The target was an AlpA family phage regulatory protein from Pseudomonadota, and the sequence used may be a single domain of it. The site comprised a helical stretch rich in basic residues, the loops on either side, and nearby strand and loop residues.

Target sequence: MHKSGPDAFLLTIDDVLRMTGYRSRSSIYRLMKRSQIPLPIMVGGGRVRWRSGDIEHWLKSLPTQSYG

Starting antibody Fv: VH: EVQLVQSGAEVKKPGESLKISCKGSGYTFTKSSIGWVRQMPGKGLEWMGMINIEEDWRYYSEKFKVQVTISADKSISTAYLQWSSLKASDTAMYYCARGETTGIDVPDYWGQGTLVTVSS VL: DIVMTQTPLSLSVTPGQPASISCRSSQSLEMDDGTSLLHWYLQKPGQSPQLLIYEASNRFSGVPDRFSGSGSGTDFTLKISRVEAEDVGVYYCMQDQDLEETFGQGTKVEIK

Co-folded model of the target and the binder:
Amino acid sequence: MHKSGPDAFLLTIDDVLRMTGYRSRSSIYRLMKRSQIPLPIMVGGGRVRWRSGDIEHWLKSLPTQSYG
Amino acid sequence: EVQLVQSGAEVKKPGESLKISCKGSGYTFTKSSIGWVRQMPGKGLEWMGMINIEEDWRYYSEKFKVQVTISADKSISTAYLQWSSLKASDTAMYYCARGETTGIDVPDYWGQGTLVTVSS
Amino acid sequence: DIVMTQTPLSLSVTPGQPASISCRSSQSLEMDDGTSLLHWYLQKPGQSPQLLIYEASNRFSGVPDRFSGSGSGTDFTLKISRVEAEDVGVYYCMQDQDLEETFGQGTKVEIK
């Protein structure tokens, strides 16, 4: 879905896992610690969410690599 | 050569503010995170929170998130732990520890500790 | 929070004998690639903690090979093949599988 304008919705960590193909939350946390994924925002109750546009932009910017 | 040097011991009264420091050298400070760990007298280690230096994002342990502020000044390679109003129960040793974001990213080098004593 | 439980909490060892410390987590510490995000620290008397073992089994730089780590999932072990006087102190396991990093209670090791 192509949209012009600001991000449309917030993603949970489960959404990000599904979008990236990772199965473990720690994979996402390691990317965060290494500054290799867009940072989430904090919502009430200590929950983290990602802006959907940030994750989508980030995914499109990843380099293509061959299997080794 | 990797060194984390913390500010000196503090003796404070309840209600006073305090900011302690942790200066990193011998590595690229901005390619790291700094975590803070509390050790109450005679007790174990408690992780308080961390700051990713390059992106200035912070995460606080639930126990500490309303009690302290973690910050950093990249220009002098220094991270900070700050209280706006100390309590006697804040009496403890405080350590900083580095995680290298381009390496194993585990608290590998630790500061010498800053003893904070809060008494009336 | 992920709860880290160490056993025993205290250990008296005859010099030159082996020692073994267990750490159990309330949740799996395994990443997608099989790596366990479990680390071991030693705090010698009057000193800052020092990293011994990272990711369950990797010795940190300068750590003697008498220290070894093993385990996966929720159950981990630190072994010292021959305890020396310089090995006295409190050993902690720590997880960073979650953003809320947590330590075990510590295991005090002393020479008898």
């Amino acid at each position: 879905m192509h949209k012009s304008g600001p991000d449309a919705f917030l993603l949970t960590i489960d959404d990000v896992l599904r979008m990236t193909g990772y199965r473990s939350r720690s994979s996402i946390y390691r990317l965060m610690k290494r500054s290799q994924i867009p940072l989430p925002i904090m919502v009430g109750g200590g929950r983290v969410r990602w802006r959907s546009g940030d994750i989508e932009h980030w995914l499109k910017s990843l380099p293509t690599q061959s299997y080794g | 050569e990797v060194q984390l040097v913390q500010s000196g011991a503090e003796v404070k009264k309840p209600g006073e503010s305090l900011k302690i420091s942790c200066k990193g050298s011998g590595y690229t400070f901005t390619k790291s995170s700094i975590g803070w760990v509390r050790q109450m007298p005679g007790k174990g280690l408690e992780w308080m929170g961390m700051i990713n230096i390059e992106e200035d994002w912070r995460y606080y342990s639930e126990k500490f998130k309303v009690q302290v502020t973690i910050s950093a000044d990249k220009s002098i390679s220094t991270a900070y732990l700050q209280w706006s109003s100390l309590k006697a129960s804040d009496t403890a040793m405080y350590y900083c520890a580095r995680g290298e974001t381009t390496g194993i990213d585990v608290p590998d080098y630790w500061g010498q500790g800053t003893l904070v004593t809060v008494s009336s | 929070d992920i709860v880290m439980t160490q056993t025993p909490l205290s250990l008296s060892v005859t010099p030159g004998q082996p020692a073994s410390i267990s750490c159990r987590s309330s949740q799996s510490l395994e990443m997608d690639d099989g790596t366990s995000l479990l680390h071991w620290y030693l705090q010698k008397p009057g000193q800052s903690p020092q990293l011994l073992i990272y990711e369950a089994s990797n010795r940190f730089s300068g750590v003697p090979d008498r220290f070894s780590g093993s385990g996966s999932g929720t159950d981990f072990t630190l072994k010292i093949s021959r305890v020396e006087a310089e090995d006295v102190g409190v050993y902690y396991c720590m997880q960073d599988q979650d953003l809320e990093e947590t330590f075990g209670q510590g295991t005090k090791v002393e020479i008898k």

Binder residues are marked HC for the heavy chain or LC for the light chain, and unmarked residues belong to the target. Numbering runs sequentially along each chain rather than following an antibody scheme. All structures and binding changes here were computed predictions, not laboratory observations.

The first mutant changed LC methionine 31 to tyrosine, which lowered predicted affinity with the starting design as the baseline. This CDR-L1 replacement exchanged a flexible side chain for a bulky aromatic ring. Neither version could be placed reliably on the target, so no contacts explained the drop, and the starting design remained the current lead.

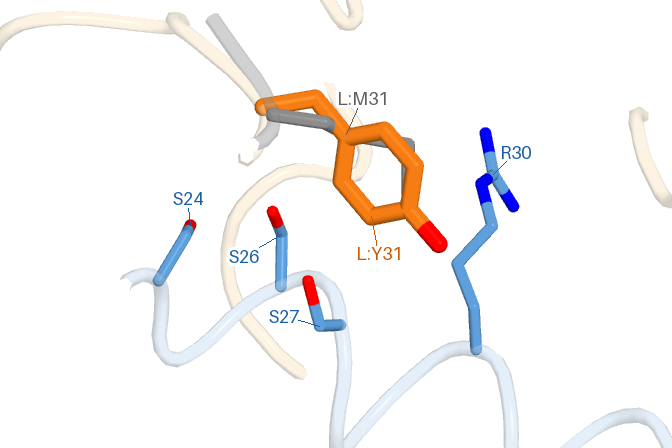
LC methionine 31 to tyrosine, with the old side chain in gray, the new one in orange, and target residues Ser24, Ser26, Ser27 and Arg30 in blue. Only one of the repeated predictions is pictured each time, with dashes for its possible hydrogen bonds; the text counts only contacts that most of the models share.

Applied to the starting design, LC glutamine 97 to alanine was predicted to benefit binding. The complex now had a well-defined modelled arrangement, in which the backbone of LC Ala97, in CDR-L3, hydrogen-bonded to Ser26 on the target helix. A small side chain may have let the loop approach more closely, although there was no reliable view of the glutamine for comparison. This mutant became the current lead.

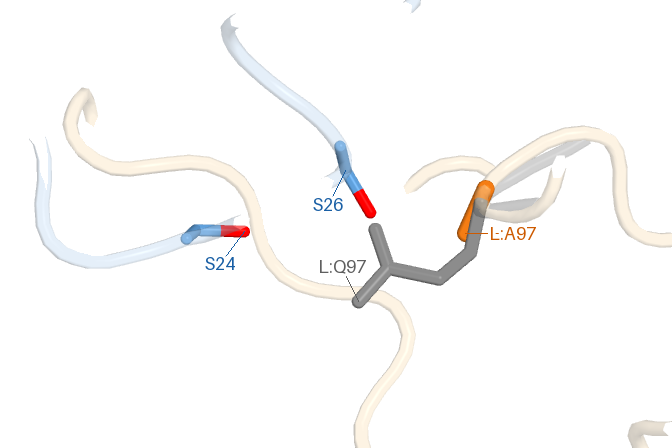
LC glutamine 97 to alanine, shown with target Ser24 and Ser26.

Changing HC glycine 99 to glutamate was neutral for predicted affinity. The glycine, in CDR-H3, had made no consistent contact, whereas the glutamate formed a salt bridge with Lys33, and the HC Asp105 backbone gained a hydrogen bond to Arg30. However, LC Glu55 lost its salt bridge with Arg30, and the LC Asp96 backbone lost its bond to Lys33. The added charge seemed only to redistribute interactions around the same basic residues, and the glycine was kept.

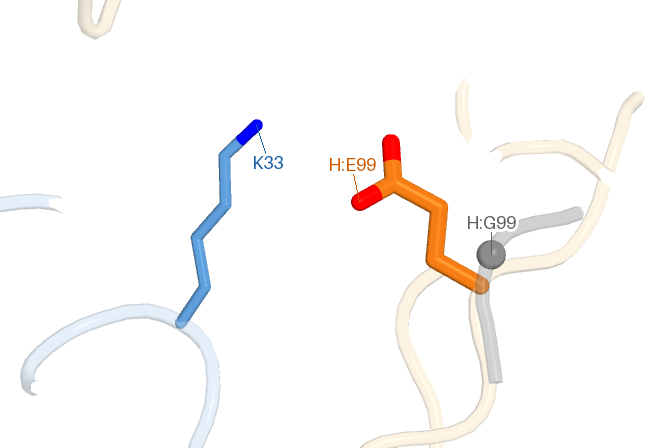
HC glycine 99 to glutamate, shown with target Lys33.

When LC glutamate 101 was changed to tyrosine, modelled engagement with the target likely remained steady. A salt bridge from CDR-L3 to Lys33 gave way to a glancing contact. Also lost were the hydrogen bonds from HC Asn52 to the Lys33 backbone and from LC Ala97 to Ser26, along with LC Met31 packing against Ser27. New bonds from HC Trp57 and HC Glu62 to the backbones of Pro40 and Gly46, respectively, may have compensated. The replacement was not carried forward.

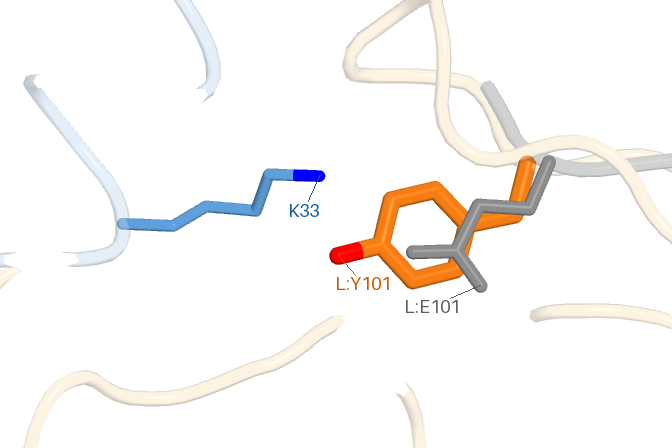
LC glutamate 101 to tyrosine, shown with target Lys33.

Relative to the current lead, HC isoleucine 104 to tryptophan kept predicted affinity at baseline. Both side chains only grazed Arg30 and Arg34, suggesting that this CDR-H3 position offered little surface for a larger ring to cover. Elsewhere, HC Trp57 gained a hydrogen bond to the Pro40 backbone while HC Asn52 lost its bond to the Lys33 backbone. The isoleucine stayed.

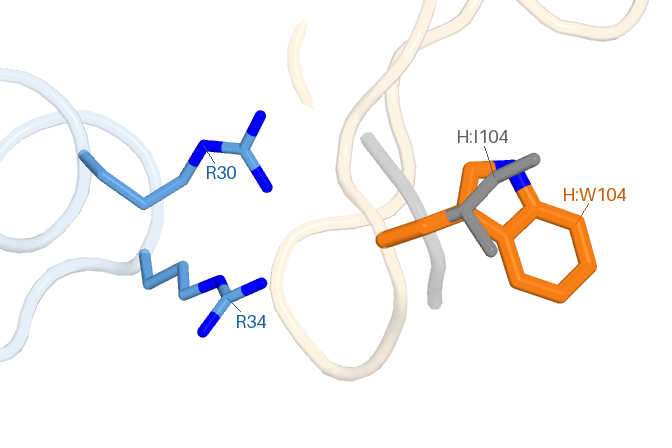
HC isoleucine 104 to tryptophan, shown with target Arg30 and Arg34.

In the same background, HC aspartate 105 to glutamine was predicted to be neutral for binding. The aspartate had rested against Arg30 and formed salt bridges with it and Arg34. Glutamine packed against and hydrogen-bonded to both arginines, and also bonded to the Lys33 backbone. A negative charge therefore appeared dispensable at this CDR-H3 position, but the current lead was unchanged.

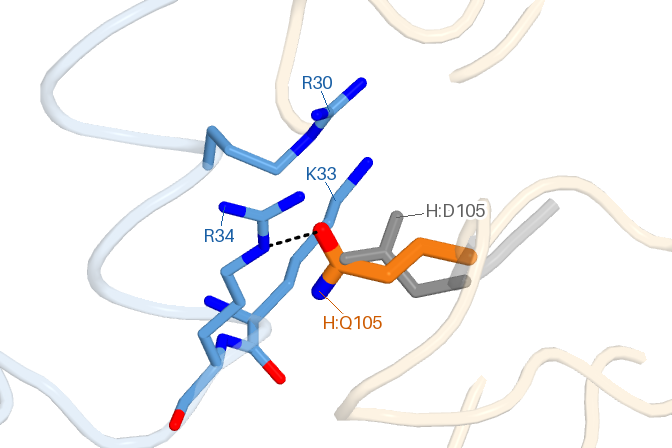
HC aspartate 105 to glutamine, shown with target Arg30, Lys33 and Arg34.

Changing LC methionine 31 to histidine sharply reduced predicted affinity. In the current lead, the methionine lay against Ser26, Ser27 and Arg30, while the mutant could no longer be positioned with confidence. Together with the earlier tyrosine result, this suggested that a flexible, nonpolar chain fitted this part of the helix better than a rigid ring. The methionine was retained.

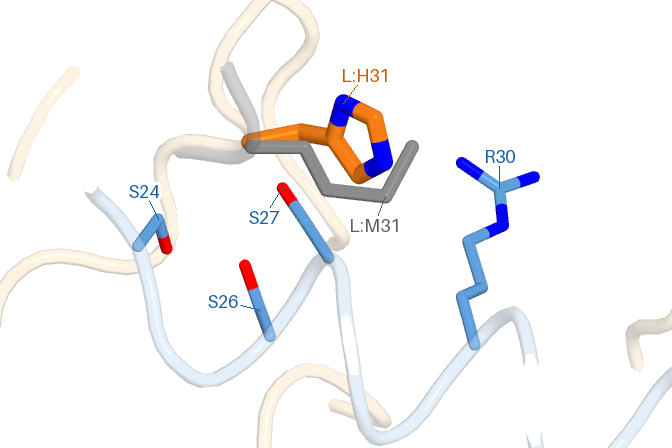
LC methionine 31 to histidine, shown with target Ser24, Ser26, Ser27 and Arg30.

For the mutant taking LC aspartate 96 to glutamate, computed engagement likely held steady. The aspartate, in CDR-L3, had hydrogen-bonded to Lys33 through its own backbone. The longer glutamate formed salt bridges with Arg30 and Lys33 and leaned on the lysine, while HC Trp57 gained a bond to the Pro40 backbone. These additions brought no clear advantage, perhaps because pairing charges also costs them their contact with water. The aspartate stayed.

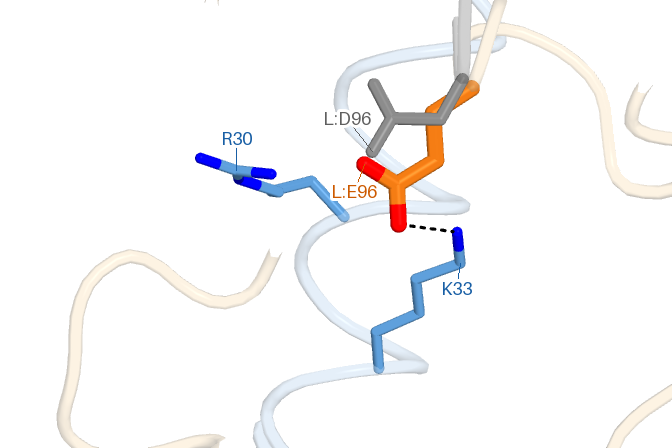
LC aspartate 96 to glutamate, shown with target Arg30 and Lys33.

Against the current lead, LC aspartate 98 to glutamate left predicted affinity about where it was. The aspartate had only brushed Tyr29, and the extra methylene let glutamate pack against it. That contact between CDR-L3 and the helix was apparently too modest to matter, and the replacement was not kept.

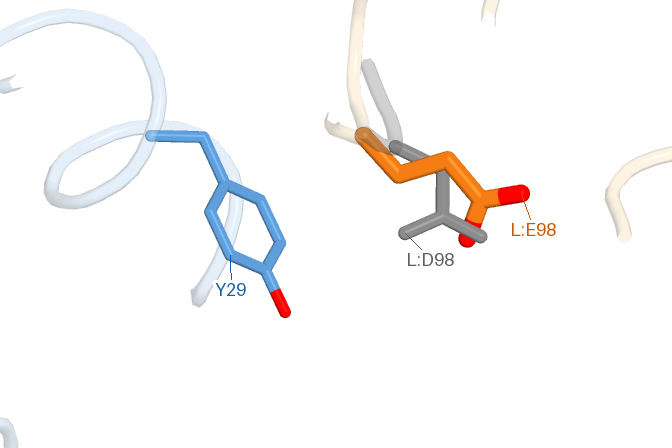
LC aspartate 98 to glutamate, shown with target Tyr29.

Applied to the current lead, HC aspartate 105 to valine was predicted to improve binding. Valine gave up the salt bridges with Arg30 and Arg34 but packed against both residues, and the HC Gly103 backbone gained a hydrogen bond to Arg34. The improvement came despite the loss of the LC Glu55 salt bridge with Arg30 and the HC Asn52 bond to the Lys33 backbone.

Arginine has a hydrocarbon stem as well as a charged tip, so it can accept a nonpolar neighbor. Since glutamine had also packed against both arginines without a gain, valine's compact, nonpolar shape or its effect on the loop was a likelier explanation than contact alone. This mutant, which also carried LC Ala97, became the current lead.

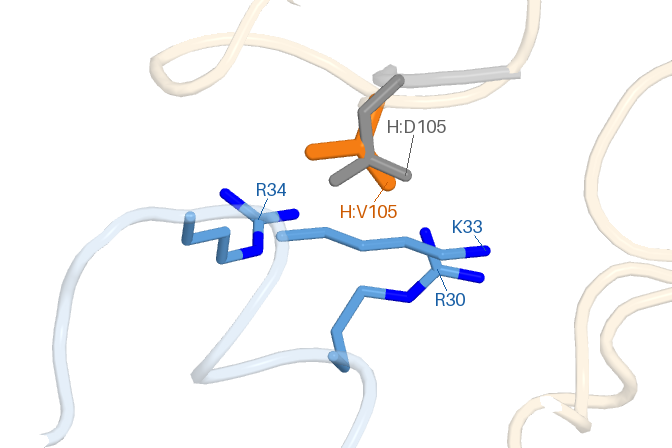
HC aspartate 105 to valine, shown with target Arg30, Lys33 and Arg34.

Changing LC aspartate 98 to threonine was neutral with respect to predicted affinity. The aspartate had made only faint contact with Tyr29 and Lys33. Threonine settled against Tyr29, while HC Asn52 lost a hydrogen bond to Ser35. As with glutamate, closer contact with the tyrosine brought no net benefit, and the aspartate remained.

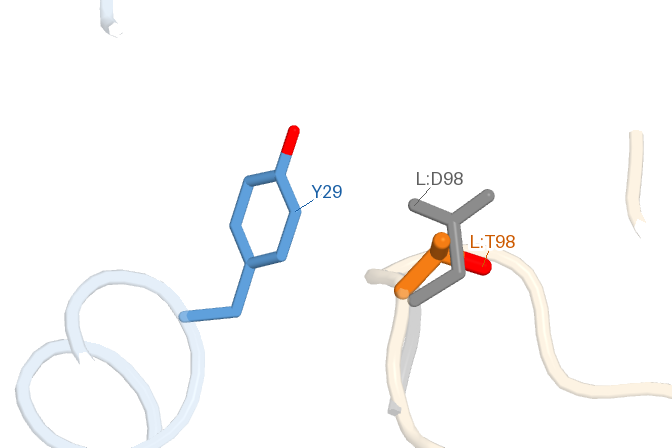
LC aspartate 98 to threonine, shown with target Tyr29.

With HC asparagine 52 changed to leucine, modelled engagement likely intensified by a wide margin. The asparagine, in CDR-H2, had hydrogen-bonded to Ser35, whereas leucine packed against Leu39. Nearby HC Trp57 gained packing against Pro40 and Met42 and a hydrogen bond to the Pro40 backbone.

That bond had also appeared in neutral mutants, so it was unlikely to explain the gain alone. More plausibly, leucine and tryptophan together covered the hydrophobic patch beyond the helix, shielding it from water. This mutant became the current lead, with LC Ala97 and HC Val105 carried along.

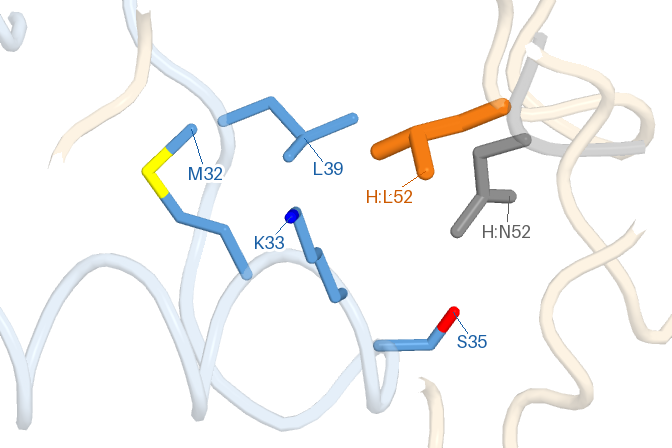
HC asparagine 52 to leucine, shown with target Met32, Lys33, Ser35 and Leu39.

With the current lead as the baseline, LC aspartate 32 to phenylalanine lowered predicted affinity. The aspartate, in CDR-L1, had nestled against Tyr22, Arg23 and Ser24, hydrogen-bonding to Ser27 and to the backbones of Arg23 and Ser24. Phenylalanine packed against Arg23 and bonded to Ser24 and Ser27 only through its own backbone. The LC Glu30 backbone bond shifted from Ser24 to Ser26, and packing was lost between LC Met31 and Ser27 and between HC Trp57 and Met42. The ring probably could not replace a small carboxylate suited to the loop's exposed backbone, and it was not kept.

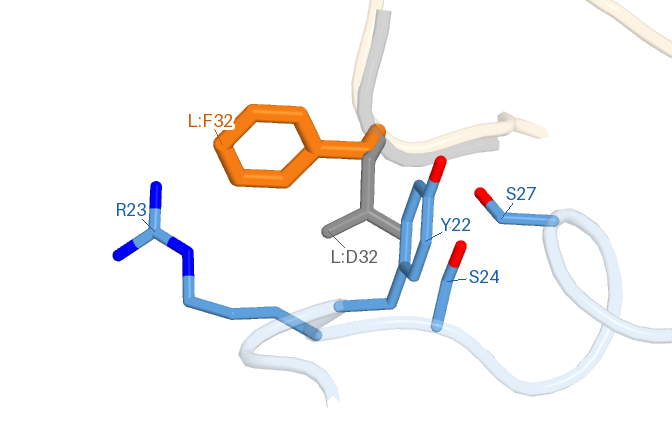
LC aspartate 32 to phenylalanine, shown with target Tyr22, Arg23, Ser24 and Ser27.

In this binder, HC glutamate 55 to glycine was predicted to have little effect on binding. The glutamate had hydrogen-bonded to Ser35 and rested on Leu39, which glycine scarcely reached. HC Leu52 shifted its packing from Leu39 to Lys33, and HC Trp57 lost its packing against Met42. The contacts did not explain why these losses were tolerated. The current lead kept its glutamate.

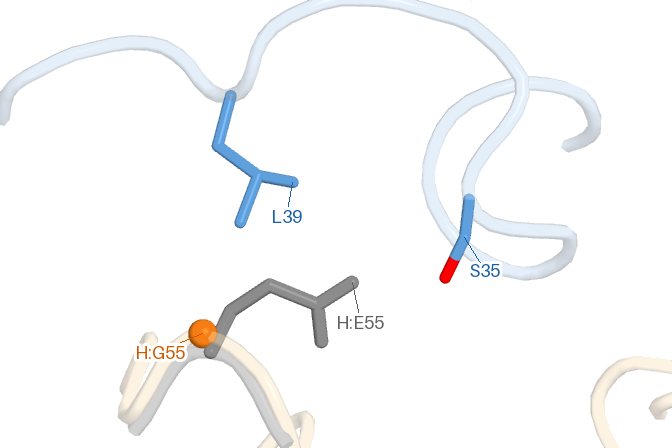
HC glutamate 55 to glycine, shown with target Ser35 and Leu39.

Changing LC aspartate 32 to tyrosine reduced predicted affinity. Tyrosine lay against Tyr22 and Ser27 and kept the bond from its own backbone to Ser27, but its hydroxyl restored none of the aspartate's side-chain hydrogen bonds. The LC Glu30 backbone again switched from Ser24 to Ser26, and LC Ala97 lost its bond to Ser26. Both aromatic replacements thus pointed to a need for a short hydrogen-bond acceptor here, and the aspartate was retained.

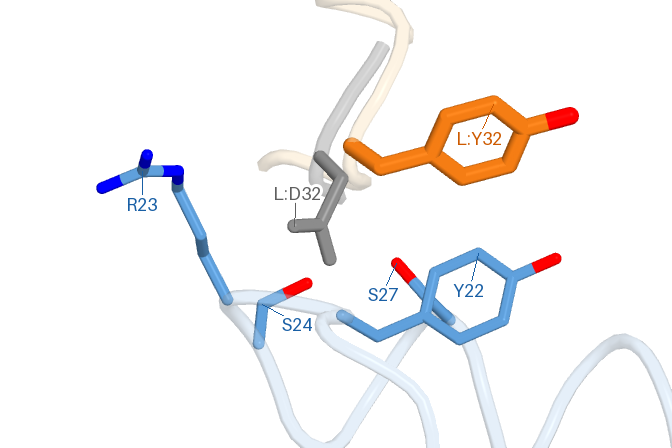
LC aspartate 32 to tyrosine, shown with target Tyr22, Arg23, Ser24 and Ser27.

The best design overall combined LC glutamine 97 to alanine, HC aspartate 105 to valine and HC asparagine 52 to leucine. It was predicted to bind far better than the starting design, and its interface was modelled with confidence.

Final sequence: VH: EVQLVQSGAEVKKPGESLKISCKGSGYTFTKSSIGWVRQMPGKGLEWMGMILIEEDWRYYSEKFKVQVTISADKSISTAYLQWSSLKASDTAMYYCARGETTGIVVPDYWGQGTLVTVSS VL: DIVMTQTPLSLSVTPGQPASISCRSSQSLEMDDGTSLLHWYLQKPGQSPQLLIYEASNRFSGVPDRFSGSGSGTDFTLKISRVEAEDVGVYYCMQDADLEETFGQGTKVEIK

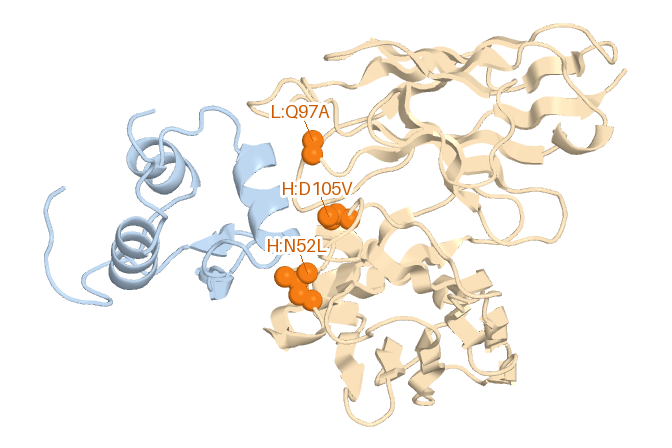
The whole final complex, with the target in pale blue, the binder in pale orange and the side chains that differ from the start as orange spheres.

Taken together, the predictions favored a binder that covered the helix and held the surfaces on both sides. At the hydrophobic patch, they favored nonpolar and aromatic side chains: HC Leu52 against Leu39, with HC Trp57 across Met32, Leu39, Pro40 and Met42. HC Tyr59 on Met42 and Val48, and LC Leu99 on Tyr29, Met32 and Val48, completed that cover, although only HC position 52 among these was varied.

Along the helix, they favored compact HC Val105 against Arg30, Lys33 and Arg34, flexible LC Met31 against Ser26, Ser27 and Arg30, and small LC Ala97 beside Ser26. In the final model, LC Asp96 paired with Arg30 and Lys33, LC Glu101 paired with Lys33, and the backbones of HC Thr101 and HC Gly103 held Arg34. At the loop from Tyr22 to Ser24, the preferred partner was the short, hydrogen-bonding LC Asp32.

The predictions argued against aromatic rings at LC positions 31 and 32, and gave no reward for extra bulk at HC position 104 or for added or longer acidic side chains near the helix. Despite the site's positive charge, they favored close-fitting nonpolar side chains, with the polar anchor in CDR-L1 left intact.